# Nanobody replacements against a Chitiniphilus superoxide dismutase family protein

The target is a superoxide dismutase family protein from Chitiniphilus: MKHLSLLLAAAFSLPALAATAPPITQLSPASGSQVRGGVTLIDTADGLRVAGEITGLSPGAHGFHVHVRGNCSAPDASSAGDHYNPDAHPHGDPDPSRHHAGDLGNIEADAQGRATVAVVVPGLTAADLKGRALVVHDKPDDLRTQPSGASGDRIACGVIH

The starting nanobody, numbered sequentially rather than by an antibody scheme, is: QVQLQESGGGLVQAGGSLRLSCAKSGRTSIVAATGWFRQAPGKEREFVAAILWASGTTNYADSVKGRFTILRDKGMNTAYLQMNSLEPEDTAVYYCAASYLQYLRGGGAHFWGQGTQVTVSS

Predicted starting complex, target first:
Amino acid sequence: MKHLSLLLAAAFSLPALAATAPPITQLSPASGSQVRGGVTLIDTADGLRVAGEITGLSPGAHGFHVHVRGNCSAPDASSAGDHYNPDAHPHGDPDPSRHHAGDLGNIEADAQGRATVAVVVPGLTAADLKGRALVVHDKPDDLRTQPSGASGDRIACGVIH
Amino acid sequence: QVQLQESGGGLVQAGGSLRLSCAKSGRTSIVAATGWFRQAPGKEREFVAAILWASGTTNYADSVKGRFTILRDKGMNTAYLQMNSLEPEDTAVYYCAASYLQYLRGGGAHFWGQGTQVTVSS
Repeated sequence: MKHLSLLLAAAFSLPALAATAPPITQLSPASGSQVRGGVTLIDTADGLRVAGEITGLSPGAHGFHVHVRGNCSAPDASSAGDHYNPDAHPHGDPDPSRHHAGDLGNIEADAQGRATVAVVVPGLTAADLKGRALVVHDKPDDLRTQPSGASGDRIACGVIH
Repeated sequence: QVQLQESGGGLVQAGGSLRLSCAKSGRTSIVAATGWFRQAPGKEREFVAAILWASGTTNYADSVKGRFTILRDKGMNTAYLQMNSLEPEDTAVYYCAASYLQYLRGGGAHFWGQGTQVTVSS
């Protein structure tokens, strides 16, 4: 029987791929805000890709930082401790080899209070941040004031697993 | 490393228009924001405009709002600055700038172009 043939081997679509979905760091409100969101942290050849969406923000720029302790239990997220700065580099240093490991800059919220997170941070890996916290601040990071860029209160926090 | 190459500068009469281009090459995947600064003789370099690469969100200096428009073409890795209603005070060297962070206003640039001269004659 010669019946083999023509099968559309629509191979495809193996999004399967999608590989093992990277863990989502979910951010929950702090300091009485309604800010929440989720991001993934993925190692790439060019650095750590941090991607996702945060909602409930006032329009404009908000500081976005890694903090030392993966503990978001305090209502104001003070339990997350200070900015993560293992090499004691100045906040906002423009040299990629000298910036804080915890400096993710700002996220920009639109008129509906949504911010797209989309950065690739050179020299950083997911392992570097495991066990730390991601924190969104109520004010913009001015990228110069030490240690926090004058970013204000912590309005969302999520543990990086 | 990211390289930025400006083009499109030149001489234009007041009231005229000019379009600058900034082509990115190298490790362009790390660029989260692209924009323009300018420096007139004897002055400090000042922010002009920025665009966030993923979202397309834009930001402008007050002095250029309504006259300048920043645009991006992600497929060409190129940002554009459309400058309309040009004034003699817009005369400067215009620098393309980029950052791996989603913020460029206030001096957060990590990469700079060589600059292109824009001269607005009265």

Nothing here is measured: every structure and every effect on binding is a prediction.

## 1. Does p.Tyr103Phe hold the target more firmly than the starting design?

No, less firmly, by prediction. In CDR3, the binder's Tyr103 rests against target Asn106 and Leu143. Phenylalanine keeps the ring, yet the mutant has no reliable pose, suggesting that the hydroxyl matters. The starting design remains the running best.

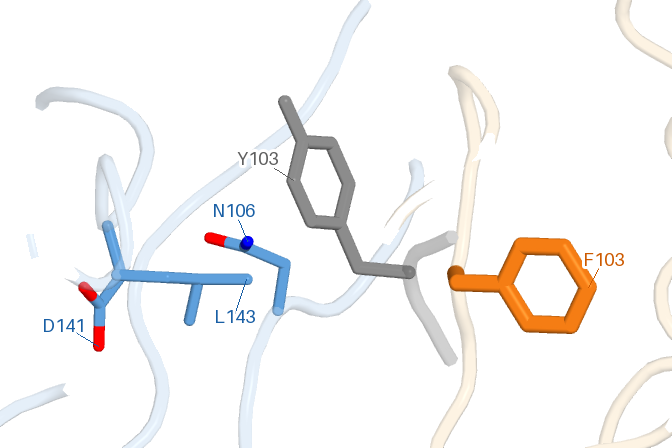
Binder p.Tyr103Phe near target Asn106, Asp141 and Leu143, with the old side chain gray, the new one orange and the target's residues blue. Throughout, dashed lines are the polar contacts of just the one model drawn; some don't hold up in repeat predictions, and the text doesn't count them.

## 2. Is p.Thr57His/p.Tyr100Ile favourable for binding?

No, it is predicted to be very unfavourable. The binder's Thr57, in CDR2, only grazes target Glu108, while its Tyr100, in CDR3, lies against target Pro96, His99 and Pro122 and hydrogen-bonds to His99. Isoleucine offers neither ring nor hydroxyl, which may explain the uncertain pose, though either replacement could be responsible.

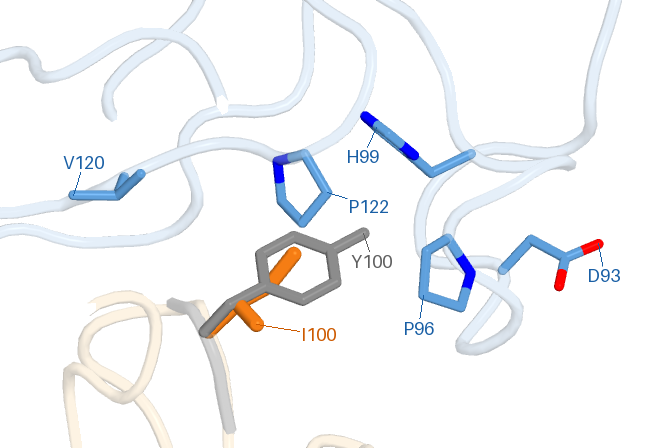
Binder p.Tyr100Ile, overlaid on the earlier pose, near target Pro96, His99 and Pro122.

## 3. Tighter or looser binding after p.Ser55Trp?

Looser, in the model. The binder's Ser55, in CDR2, just brushes target Thr116. With tryptophan there is no dependable pose, perhaps because the large ring lacks room beside that strand.

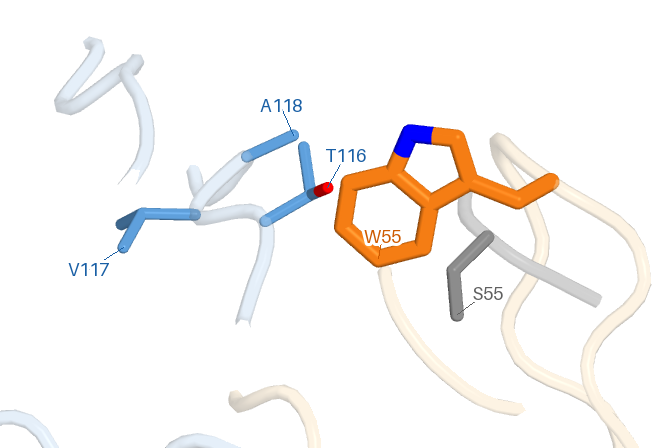
Binder p.Ser55Trp near target Thr116, Val117 and Ala118.

## 4. What does p.Tyr100Glu/p.Tyr103Trp do to the bound state?

It is predicted to destabilise it greatly. The binder swaps its ring against the target's prolines for a charge, and puts a bulkier ring beside target Asn106 and Leu143. Either could account for the unsettled pose.

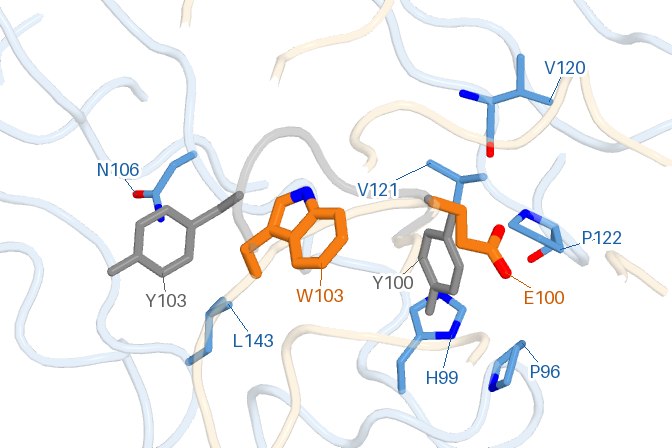
Binder p.Tyr100Glu/p.Tyr103Trp, overlaid on the earlier pose, near target Pro96, His99, Asn106, Pro122 and Leu143.

## 5. Does p.Ser55Arg make a worse binder or a better one?

A far worse one, by prediction. The light touch on target Thr116 gives way to no clear pose. Arginine and tryptophan differ chemically but are both large, so size is a plausible shared problem.

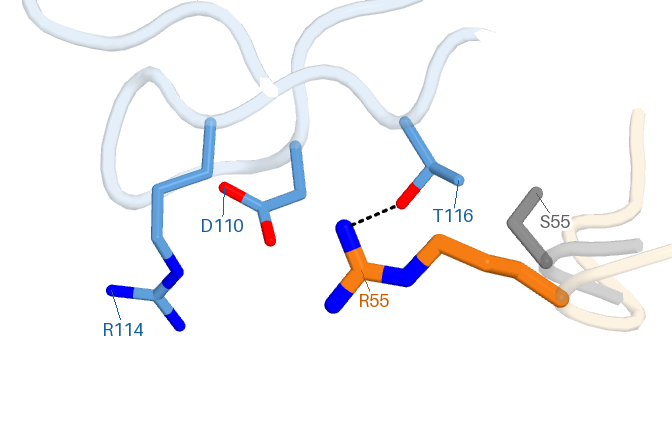
Binder p.Ser55Arg near target Asp110, Arg114 and Thr116.

## 6. Is the target held more firmly after p.Leu104Ile?

No, the predicted hold is about the same. Neither side chain keeps a steady target contact from this CDR3 position, although the binder's His110 picks up target His99. The starting design is still the running best.

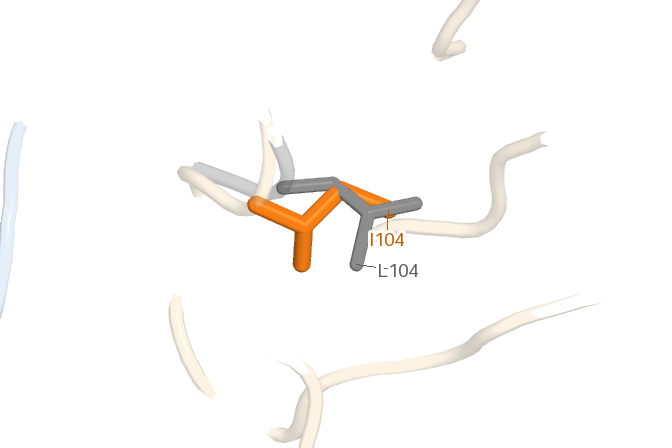
Binder p.Leu104Ile, with no target residue close enough to draw.

## 7. Is p.Ala54Leu/p.Tyr103Arg a favourable change?

No, it is computed to be strongly unfavourable, with no trustworthy pose. The binder's Ala54, in CDR2, skims target Thr116 and Ala118, where leucine might crowd the strand. Arginine also removes the binder's ring from target Asn106 and Leu143. The two effects cannot be separated.

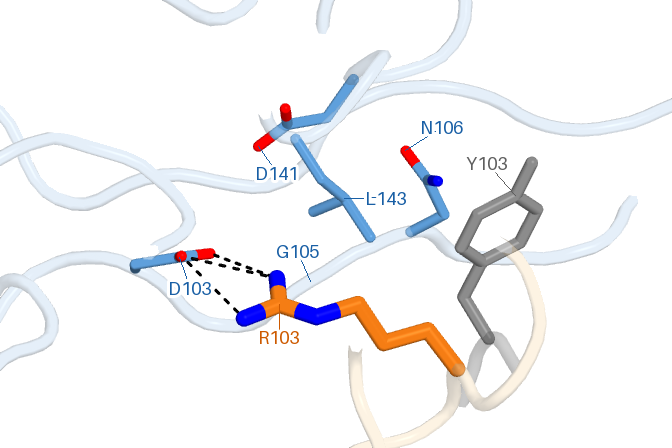
Binder p.Tyr103Arg near target Asn106, Asp141 and Leu143.

## 8. Does p.Ser29Glu tighten or loosen binding?

It loosens predicted binding a great deal. In CDR1, the binder's Ser29 hydrogen-bonds to target Asp46. Glutamate would put two negative charges side by side, a likely reason the pose becomes unreliable.

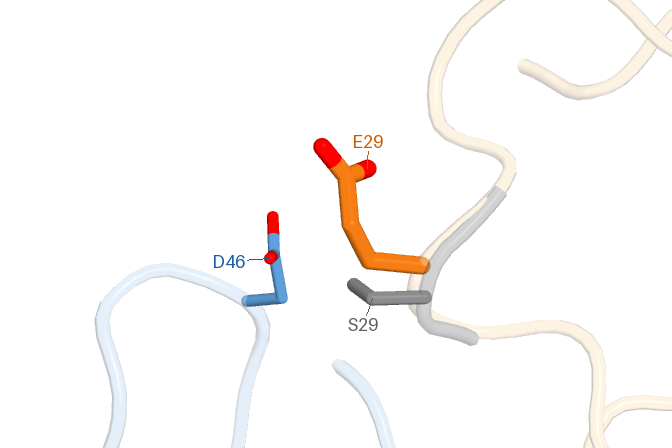
Binder p.Ser29Glu near target Asp46.

## 9. How does p.Leu101Gly affect the bound state?

The modelled complex is severely destabilised. The binder's Leu101, in CDR3, nestles against target Leu104 and Gly105. Glycine removes that hydrophobic side chain and may loosen the loop, and no convincing pose emerges.

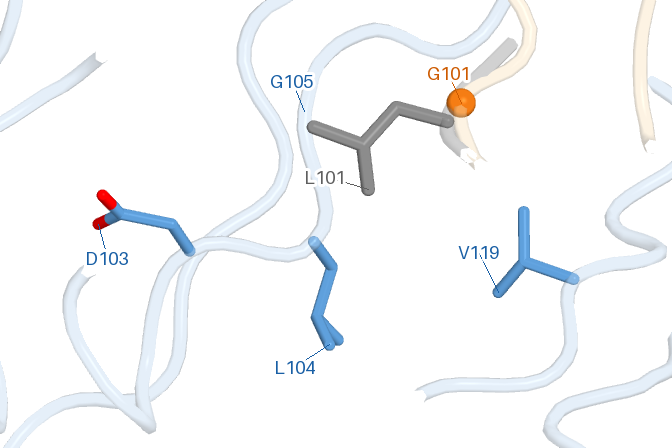
Binder p.Leu101Gly near target Leu104, Gly105 and Val119.

## 10. Is the binder worse or better after p.Leu101Asp/p.Gln102Val?

Far worse, by prediction, and its pose is uncertain. Aspartate brings charge to target Leu104. Next door, the binder's Gln102 hydrogen-bonds to the backbone of target Thr116 and Ala118 and lies along Val117 to Val119. Valine's side chain cannot make such bonds, so both replacements are suspects.

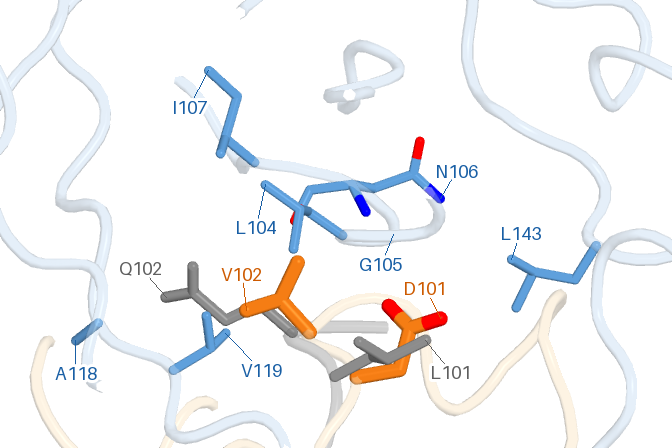
Binder p.Leu101Asp/p.Gln102Val, overlaid on the earlier pose, near target Leu104, Gly105, Ala118 and Val119.

## 11. Does p.Gly108Lys give a firmer grip than the running best?

Yes, the predicted grip is firmer, and this mutant becomes the running best. In CDR3, the binder's Gly108 grazes target Leu143, and lysine adds only a faint touch on target Gly92. These contacts hardly explain the gain, though replacing glycine may steady the loop.

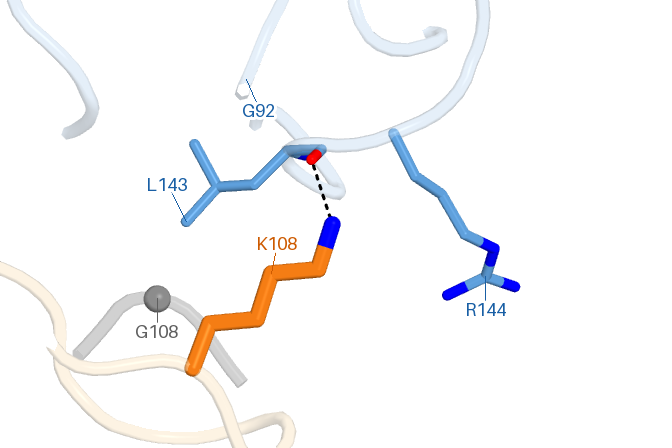
Binder p.Gly108Lys near target Gly92, Leu143 and Arg144.

## 12. Is p.Ala109Tyr favourable for binding?

Yes, it is predicted to be highly favourable, and it joins Lys108 in the running best. The binder's Ala109 brushes target Pro94, whereas tyrosine has no lasting target contact. Elsewhere, binder Tyr103 gains target Gly105, and binder Leu104 gains target Glu108. The ring may therefore help indirectly, by shaping CDR3.

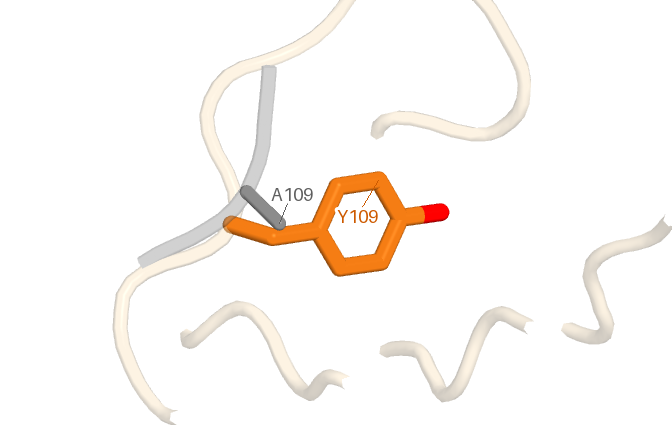
Binder p.Ala109Tyr, with no target residue close enough to draw.

## 13. Tighter or looser after p.Gln102Ile/p.His110Asn?

Much looser, in the model, with no dependable pose. The binder's His110, in CDR3, only skims target His99 at this stage. Losing Gln102's hydrogen bonds to the target backbone seems the likelier cause, but neither replacement is tested alone.

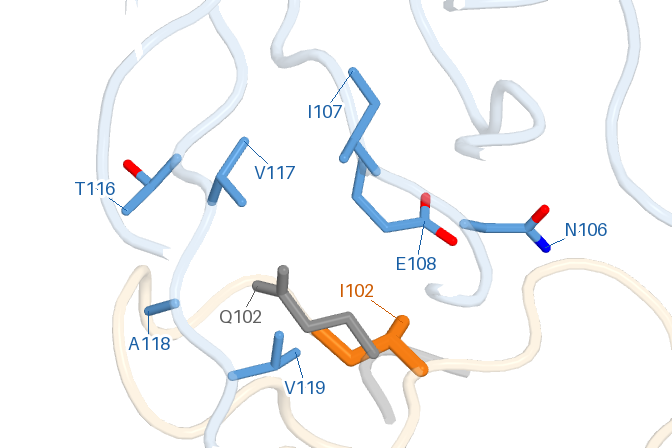
Binder p.Gln102Ile, overlaid on the earlier pose, near target Thr116 to Val119.

## 14. What does p.Arg27Lys/p.Leu104Ile do to the bound state?

It is predicted to stabilise it, and both replacements enter the running best. In CDR1, the binder's Arg27 forms a salt bridge with target Asp46, which lysine scarcely reaches. Binder Ile104 sits against target Glu108 as leucine did, and binder Arg105 gains a salt bridge to that glutamate.

The new bridge may outweigh the lost one. Still, neither replacement can claim the credit, since p.Leu104Ile alone was neutral in an earlier background.

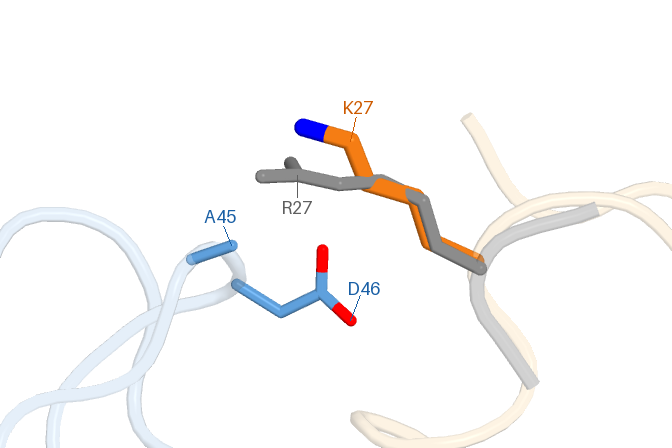
Binder p.Arg27Lys near target Ala45 and Asp46.

## 15. Does p.His110Asp make a worse binder or a better one?

Neither: predicted binding is about the same, so histidine stays. The binder's His110 now rests on target Pro94 and hydrogen-bonds to its backbone. Aspartate touches target Pro96 instead, suggesting that this hydrogen bond is dispensable.

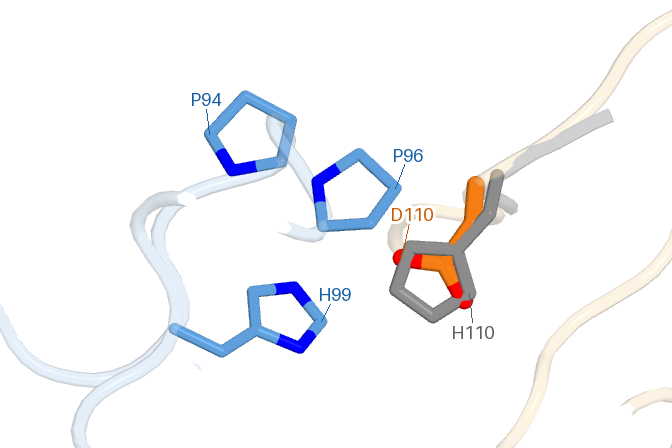
Binder p.His110Asp near target Pro94, Pro96 and His99.

## 16. Is the target bound more firmly after p.Leu101His?

No, far less firmly, by prediction. Histidine keeps leucine's contacts with target Leu104 and Gly105 and adds target Asp103. Binder Lys108 and His110 also gain target Leu143 and Pro96, respectively. However, binder Tyr100 loses target Val121, and binder Arg105 loses its bridge to target Glu108. Together with the glycine and aspartate mutants, this suggests the site prefers a nonpolar side chain.

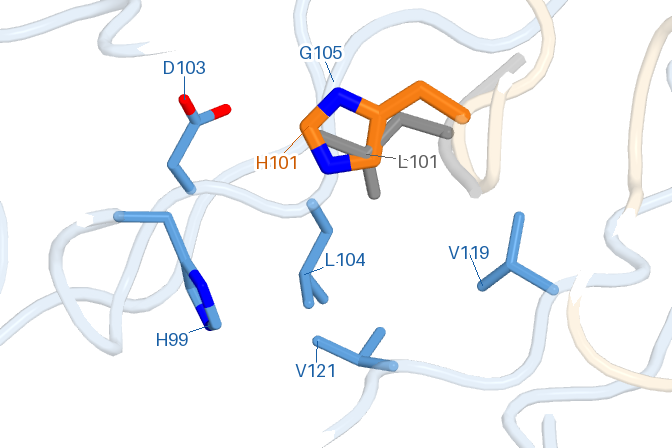
Binder p.Leu101His near target Asp103, Leu104 and Gly105.

## 17. Is p.Lys27Arg/p.Arg105Gly a favourable change?

No, it is predicted to be unfavourable and is not kept. The binder's restored Arg27 regains the salt bridge to target Asp46 and hydrogen-bonds to its backbone. In CDR3, glycine gives up Arg105's contact with target Ala61 and its bridge to target Glu108. That loss plausibly dominates, though the replacements are not separated.

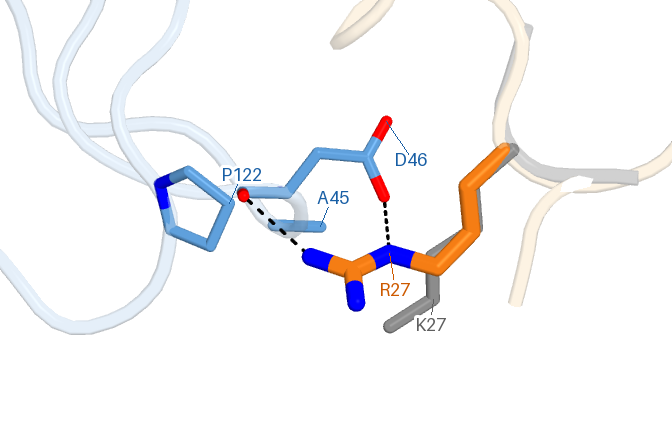
Binder p.Lys27Arg near target Ala45, Asp46 and Pro122.

## What this target wants

The best design carries p.Arg27Lys/p.Leu104Ile/p.Gly108Lys/p.Ala109Tyr. It has a confidently modelled interface and is predicted to bind far better than the start.

Its sequence is: QVQLQESGGGLVQAGGSLRLSCAKSGKTSIVAATGWFRQAPGKEREFVAAILWASGTTNYADSVKGRFTILRDKGMNTAYLQMNSLEPEDTAVYYCAASYLQYIRGGKYHFWGQGTQVTVSS

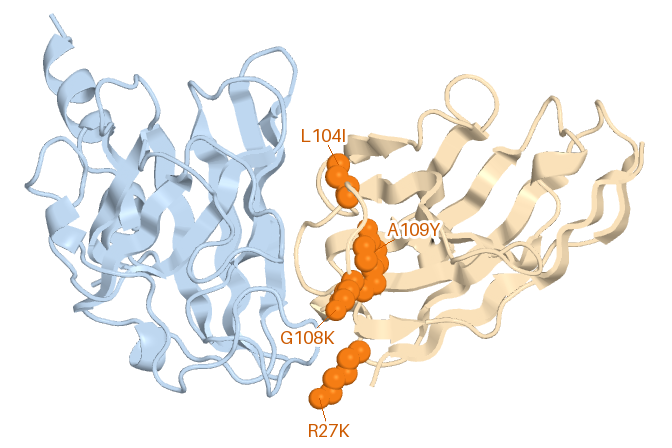
The final complex, with the target pale blue, the binder pale orange and side chains that differ from the start as orange spheres.

The predictions favour keeping the binder's CDR3 core. Tyr100 supplies a ring for target Pro96, Val121 and Pro122, plus a hydrogen bond to His99. Leu101 gives target Leu104 and Gly105 a nonpolar partner, and Gln102 offers an amide to the backbone of target Thr116 and Ala118. Tyr103 lies on target Gly105, Asn106 and Leu143 and, in the final model, hydrogen-bonds to target Asp103. The evidence for Tyr100 and Gln102 comes only from double mutants.

Around that core, the models favour a positive binder Arg105 facing target Glu108, which binder Leu52 and Ile104 also touch. In CDR1, they retain a small hydrogen-bond donor, Ser29, for target Asp46, and a hydrophobic Ile30 against target Val120 and Pro122. Lysine at binder position 108 and tyrosine at 109 both help, perhaps through loop shape, while 110 tolerates aspartate.

On the binder, the predictions argue against bulk at position 55, a negative charge at 29, glycine or polar side chains at 101, and losing the tyrosine hydroxyl at 103.